Our target was a DUF1854 domain-containing protein from Cerasicoccus, or possibly one domain of it.

Target sequence: MEASQESPPPLQLASCGAGRLTIWREGADAVIVRPVKCFPLSEPGRYLSLRNDKNEEVGFIASSDDLDESSARALQEAIIASSFTFAVTGIDKIDTDFELRVWKVQTAAGPRQFQTALDAWPRSMDDGGFLMEDVFGDLYRFPPVDQLDRESAKRMWSMVG

The site spanned strands and neighbouring loops. The strands offered Val102, Lys104 and the stretch from Pro111 to Gln115, while one loop placed hydrophobic Val135 and Phe136 beside acidic Asp138.

The starting binder was a 122-residue nanobody: QVQLVETGGGLVQAGGSLRLSCAASGNTFGIDVMGWYRQAPGKQRELVAAIKRDGRTFYADSVQGRFTISRDNAKNAVYLQMNSLTPEDTAVYFCNAFRDDDDDDDGRFHYWGQGTQVTVSS

The predicted pose of the binder on its target:
Amino acid sequence: MEASQESPPPLQLASCGAGRLTIWREGADAVIVRPVKCFPLSEPGRYLSLRNDKNEEVGFIASSDDLDESSARALQEAIIASSFTFAVTGIDKIDTDFELRVWKVQTAAGPRQFQTALDAWPRSMDDGGFLMEDVFGDLYRFPPVDQLDRESAKRMWSMVG
Amino acid sequence: QVQLVETGGGLVQAGGSLRLSCAASGNTFGIDVMGWYRQAPGKQRELVAAIKRDGRTFYADSVQGRFTISRDNAKNAVYLQMNSLTPEDTAVYFCNAFRDDDDDDDGRFHYWGQGTQVTVSS
């Protein structure tokens, strides 16, 4: 005798590293997926396709607000890990550039310059570092402020303090 | 130095369409992002649309769905197709190239064209 359901059981998510998630519903086998943003620039935490290793969609998230706290955190971590990310080692300049902000940074791959929206702020990460997304969806990972050189720390602190 | 030359501006009726073109010449090595900014009278210059060499695009909210940016990497050219124009789109449109590395050491982030006037009559 099966219980009657008005909607599917809540989707549960846990991180399993390398930008991947283990997802399941009550009573079903767990599946390993990677999240794919449908609208990465305008709605980065909404409308995510969850795809298996054959690139088939096996789940969908309309909003992270629909997830419990641990699942929402796991999703955020997987999104960050799955994106192309520049490792920032120093900050040379942060300036206003009309309606955008321009960043000039040193990265492990060499110097880079990128633009962010003025209302885009660094997001804190679990290791104490920070993450910025530019207008094209490229990600820049910053170490904790106390691991930056003095001038870089000063510039970063103005953004996160 | 990079030189940017715009064409295609003019007067158009509301609801109409216009296509802007821009070609880059000179030292274009290291230029990954090209695009269009605009400046209406009494307002600050604002980004309209930008496109990377790899084809990824960015659009201001005010033009999303109406404007389409494209580029021809072989010609170092960028194009802006503007549809469903309204008087609020009236502005000088500037072609732009944005440096995403530090290979040209004069300290500037942007290269600009001379601008081309777009006027949308009601």

Numbering ran sequentially along each chain, without an antibody scheme. All structures and outcomes here came from computation, not measurement.

Initially, the binder's CDR1 and CDR2 loops met the target's Phe136 loop, and CDR3 lay along the strands. Each mutant was built on and compared with the best design so far, the parent.

## Mutant 1

Val33Ile/Arg56Tyr/Phe58Tyr/Phe109His was predicted to diminish binding. Binder Arg56 had formed a salt bridge with target Asp138, while binder Val33 and Phe58 rested against target Phe136. Uncharged tyrosine could not replace that bridge, a plausible cost, although the mutant could not be placed reliably.

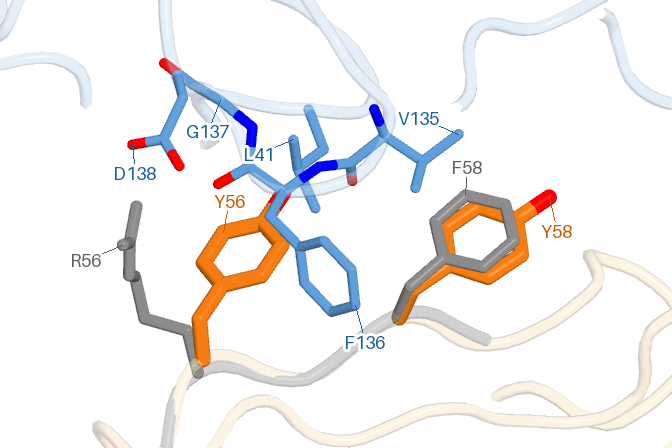
Phe58Tyr/Arg56Tyr overlaid on the parent's pose near target Phe136 and Asp138, with old side chains gray, new ones orange and target residues blue. Throughout, dashed lines are the polar contacts of just the one model drawn; the text follows the consensus of the predictions, so the two can differ.

## Mutant 2

Predicted binding diminished with Phe98Leu/Asp100Ile. Binder Phe98 had nestled against target Val102, Gln113, Phe114 and Gln115, and binder Asp100 had paired backbones with Gln113. The new contacts were uncertain, but leucine may have covered this surface less well than a broad, flat ring.

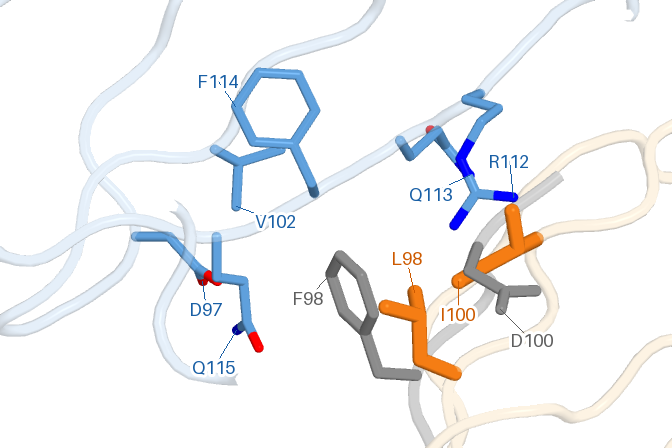
Phe98Leu/Asp100Ile laid onto the parent's pose beside target Val102 and Gln113.

## Mutant 3

Val33Ile/Arg56Gly/Phe109Lys diminished modelled binding and gave no dependable pose. Glycine removed the charge facing target Asp138. Binder Phe109 had touched target Lys93, Val102 and Gln113, so a lysine there may have been repelled by Lys93.

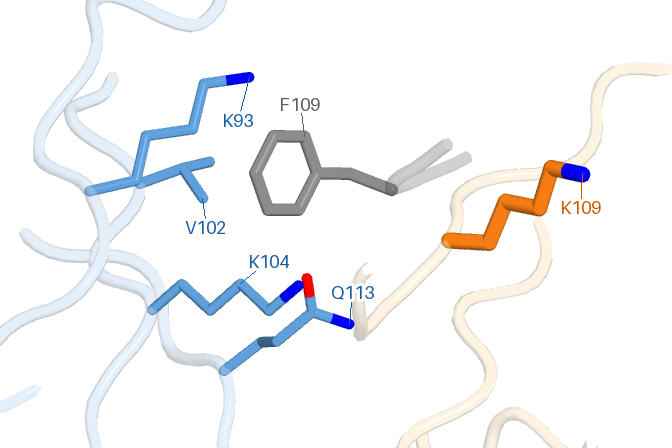
Phe109Lys on the parent's pose, with target Lys93, Val102, Lys104 and Gln113.

## Mutant 4

With Val33Gly/Ala50Lys/Phe109Tyr, binding was expected to diminish. Binder Val33 and Ala50 had both contacted target Phe136. The mutant's placement was unclear, but removing one nonpolar side chain and making the other long and charged probably gave that ring poorer surroundings.

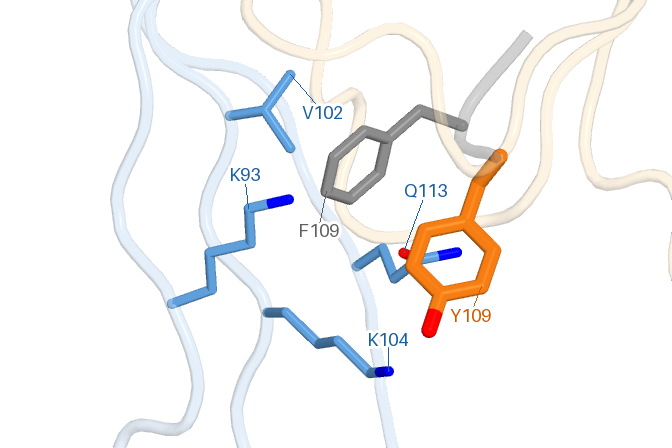
Phe109Tyr superimposed on the parent's pose near target Val102 and Gln113.

## Mutant 5

Arg56Glu/Asp100Arg/Asp101Ser/Asp102Arg was predicted to diminish binding. The parent had salt bridges from binder Arg56 to target Asp138 and from binder Asp102 to target Lys104. Reversing these binder charges could have turned attraction into repulsion, though no reliable structure confirmed it.

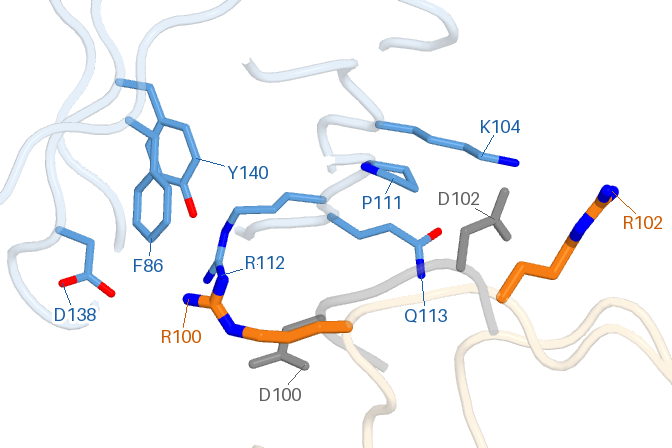
Asp100Arg/Asp102Arg on the parent's pose near target Lys104, Pro111 and Arg112.

## Mutant 6

For Ala50Pro/Phe98Leu/Asp100Asn/Asp102Val, the prediction was diminished binding, with the pose unresolved. The binder gave up its ring against the target strands and its charge partner for target Lys104. Proline, lacking a backbone NH, might also have disturbed the binder near target Phe136.

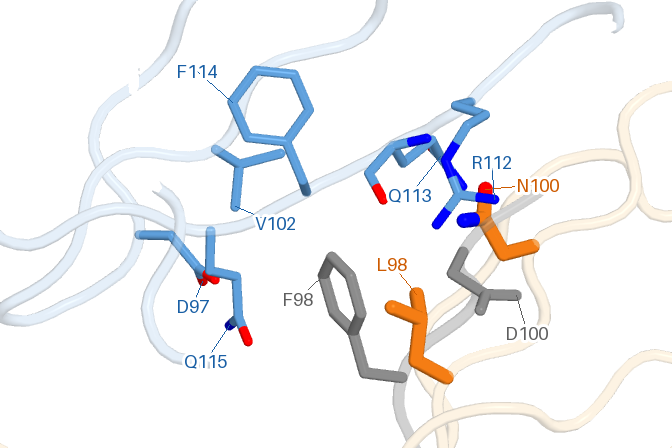
Phe98Leu/Asp100Asn overlaid on the parent's pose along target Arg112 to Gln115.

## Mutant 7

Phe98Leu/Asp101Ser/Phe109Asn also diminished computed binding. Both binder phenylalanines had leaned on target Val102 and Gln113. Smaller replacements probably buried less of that surface, although their positions could not be established.

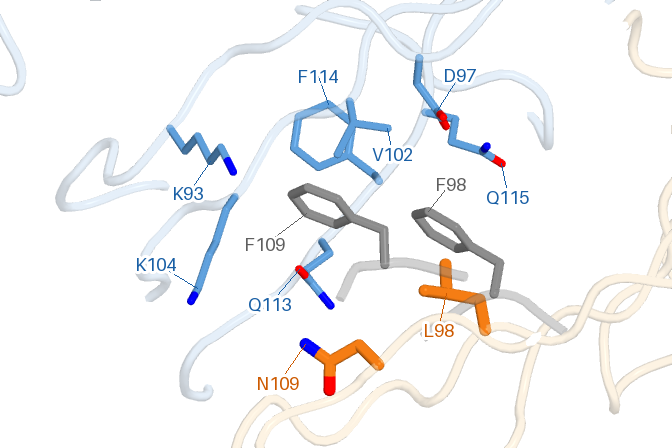
Phe98Leu/Phe109Asn on the parent's pose around target Val102 and Gln113.

## Mutant 8

Ile51Leu/Thr57Ser left predicted binding about the same, and the parent was kept. Both original residues had only grazed target Phe136, with binder Thr57 also brushing target Leu41. Conservative edits at the margin plausibly mattered little, though this pose was uncertain too.

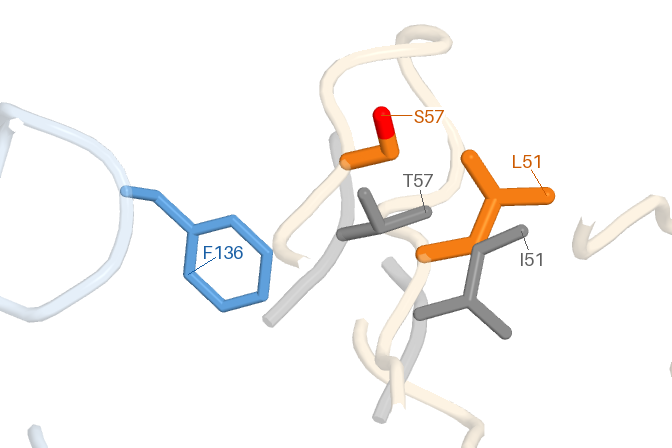
Thr57Ser/Ile51Leu with target Phe136.

## Mutant 9

Binding was predicted to diminish with Thr57Met/Phe98Met/Asp101Gly/Asp102Leu. Flexible methionine replaced the binder ring on the target strands, and leucine could not keep the salt bridge to target Lys104. Glycine may also have loosened CDR3, but no trustworthy pose emerged to explain the result.

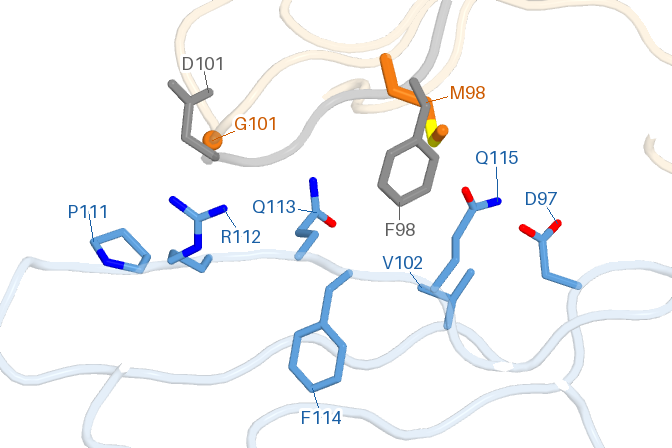
Phe98Met/Asp101Gly laid onto the parent's pose near target Val102, Pro111 and Gln113.

## Mutant 10

Arg99Ala/Asp100Asn was predicted to boost binding, and this mutant became the parent. Both positions kept their backbone hydrogen bonds with target Gln113. Binder Asn100 added a bond to the Gln113 backbone and settled against target Arg112. Unlike aspartate, asparagine has a side chain that can donate a hydrogen bond, which may explain the gain, though alanine could have contributed.

Elsewhere, binder Glu46 no longer sat close to the like-charged target Glu99. Binder Asp101 lost its bond to target Gln113, and binder Asp102 its salt bridge to target Lys104, suggesting that neither contact was essential.

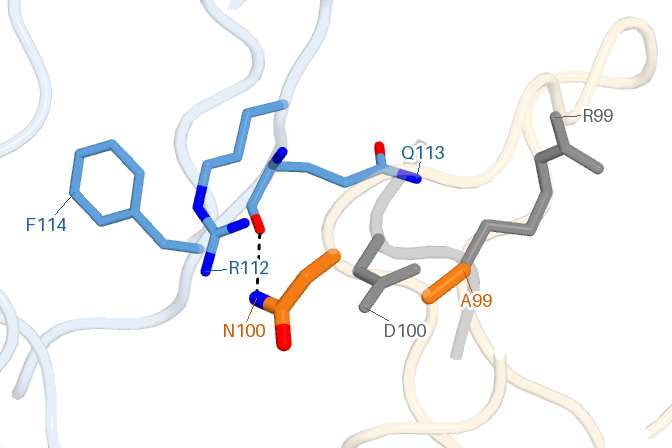
Asp100Asn/Arg99Ala beside target Arg112, Gln113 and Phe114.

## Mutant 11

Phe98Arg/Ala99Met/Asn100Asp/Gly107Ala sharply diminished predicted binding. It put a charge where binder Phe98 had covered the target strands, removed the newly gained amide, and altered binder Gly107, whose backbone had bonded to target Lys104. Any of these could have hurt, and the new arrangement remained undetermined.

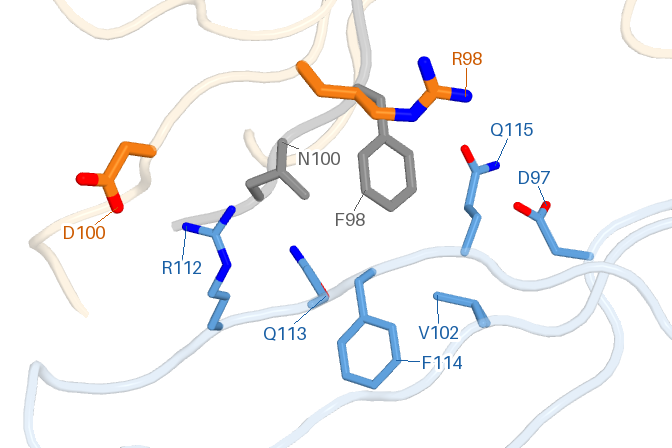
Phe98Arg/Asn100Asp on the parent's pose near target Val102, Arg112 and Gln113.

## Mutant 12

Phe58Ile/Phe109Thr/His110Tyr boosted predicted binding, and all three edits were carried forward. Binder Phe109 had rested on target Val102, Lys104 and Gln113; threonine instead hydrogen-bonded to the latter two, so a small hydroxyl side chain seemed to suit this polar patch. Binder Tyr110 kept histidine's hydrogen bond to target Asp97 and added packing against the target's own Phe98.

Binder Ile58 preserved the contacts with target Val135 and Phe136. Binder Gln44, Leu47 and Ala50 lost contacts with target Phe98, Glu99 and Phe136, respectively. No single edit could be credited with the net gain.

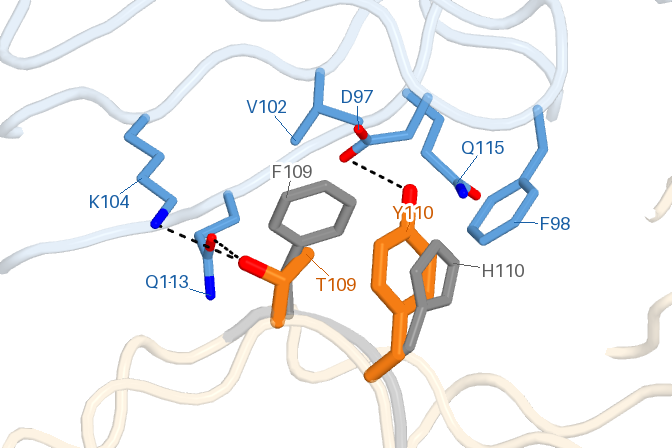
Phe109Thr/His110Tyr near target Asp97, Phe98, Lys104 and Gln113, with the old binder laid onto the new pose.

## Mutant 13

Tyr59Gly/Phe98Trp/Asn100Thr was expected to diminish binding greatly, and its pose was unreliable. Tryptophan may have been too bulky for the target surface around Val102, and threonine may have missed asparagine's extra bond to target Gln113. Binder Tyr59 had made no lasting target contact, but glycine there could have destabilised the nanobody.

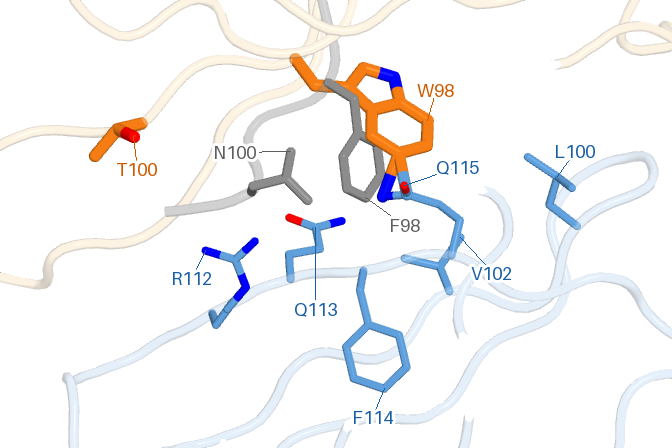
Phe98Trp/Asn100Thr with target Leu100, Val102 and Arg112 to Gln115.

## Mutant 14

Val33Ile/Thr57Ala/Asp102Glu/Asp104Leu brought a predicted boost in binding and became the parent. Binder Ile33 lay against target Phe136 as valine had, and binder position 57 still only skimmed that ring. Binder Glu102 lost aspartate's contact with target Pro111, while binder position 104 had no stable partner before or after. These contacts did not explain the gain.

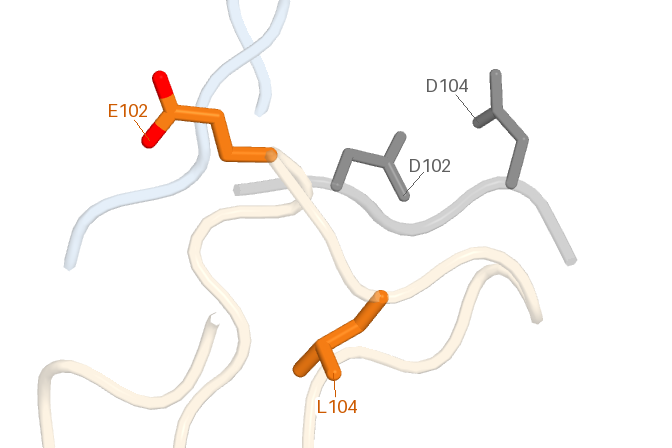
Asp102Glu/Asp104Leu, with the old binder laid onto the new pose and no target residue close enough to draw.

## Mutant 15

Modelled binding diminished steeply with Arg56Thr/Phe98Tyr. Binder Arg56 had both bridged to target Asp138 and hydrogen-bonded to the backbone of target Phe136, roles that short, neutral threonine was unlikely to fill. Tyrosine's added hydroxyl may also have fitted poorly against the target strands. No convincing pose emerged, and the two effects could not be separated.

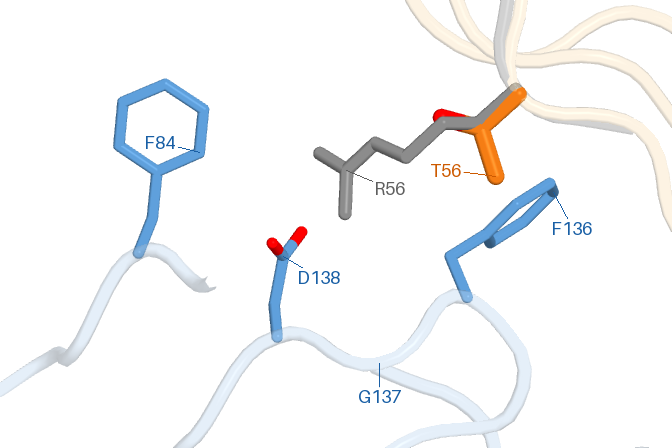
Arg56Thr on the parent's pose near target Phe84, Phe136 and Asp138.

## Mutant 16

Lys52Leu/Asp54Gly/Thr109Gly was predicted to diminish binding severely, and the binder adopted a different pose. Binder Lys52 had lain against target Phe136 and paired with Asp138, despite nearby target Arg112; leucine touched target Cys38 instead. Binder Gly109 lost threonine's bonds to target Lys104 and Gln113, and binder Gly54 lost a faint contact with target Phe84. Removing polar anchors from both parts of the site may have allowed the shift.

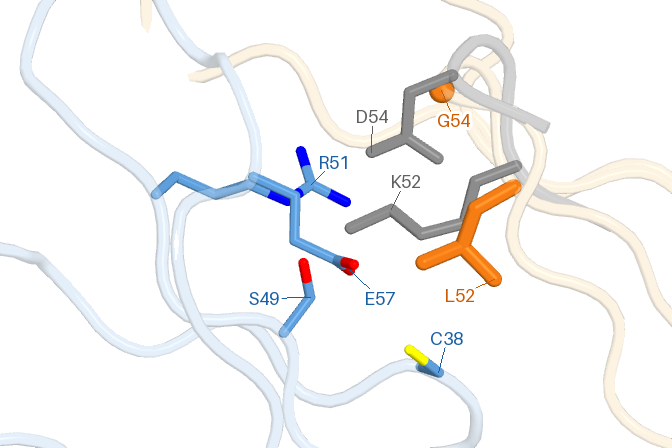
Lys52Leu/Asp54Gly near target Cys38, Ser49, Arg51 and Glu57, with the old binder laid onto the new pose.

## What the predictions favored

The best design was mutant 14: QVQLVETGGGLVQAGGSLRLSCAASGNTFGIDIMGWYRQAPGKQRELVAAIKRDGRAIYADSVQGRFTISRDNAKNAVYLQMNSLTPEDTAVYFCNAFANDEDLDDGRTYYWGQGTQVTVSS

It carried Val33Ile/Thr57Ala/Phe58Ile/Arg99Ala/Asp100Asn/Asp102Glu/Asp104Leu/Phe109Thr/His110Tyr. Its predicted binding was far better than at the start, with moderate confidence in the modelled interface.

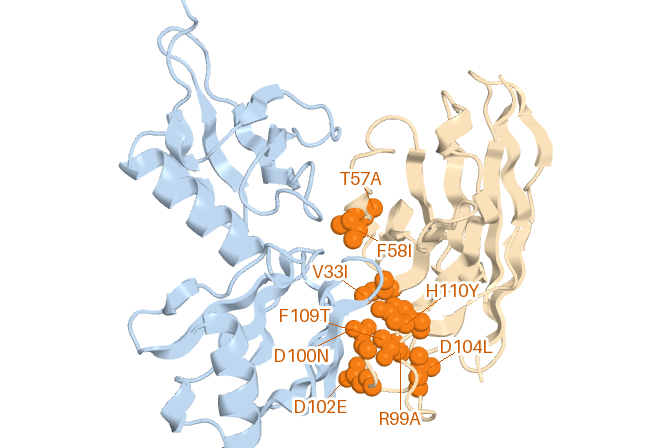
The final complex, with the target pale blue, the binder pale orange and side chains that differ from the start as orange spheres.

Around target Phe136 and Asp138, the predictions favored hydrophobic packing flanked by positive charge: binder Ile33 and Ile58 against the ring, and binder Lys52 and Arg56 paired with the acid.

Along the strands, they favored phenylalanine at binder position 98, backbone bonds from positions 99 and 100 to target Gln113, an amide at binder position 100, a small hydroxyl side chain at 109 and a hydrogen-bonding aromatic at 110. Binder framework residues Tyr37, Arg45 and Trp112 added packing against target Phe98.

The predictions disfavored every mutant that replaced binder Phe98, removed the positive charge at binder position 52 or 56, or put lysine or proline at 50. Because edits always came in groups, these were patterns across mutants rather than effects isolated to single residues.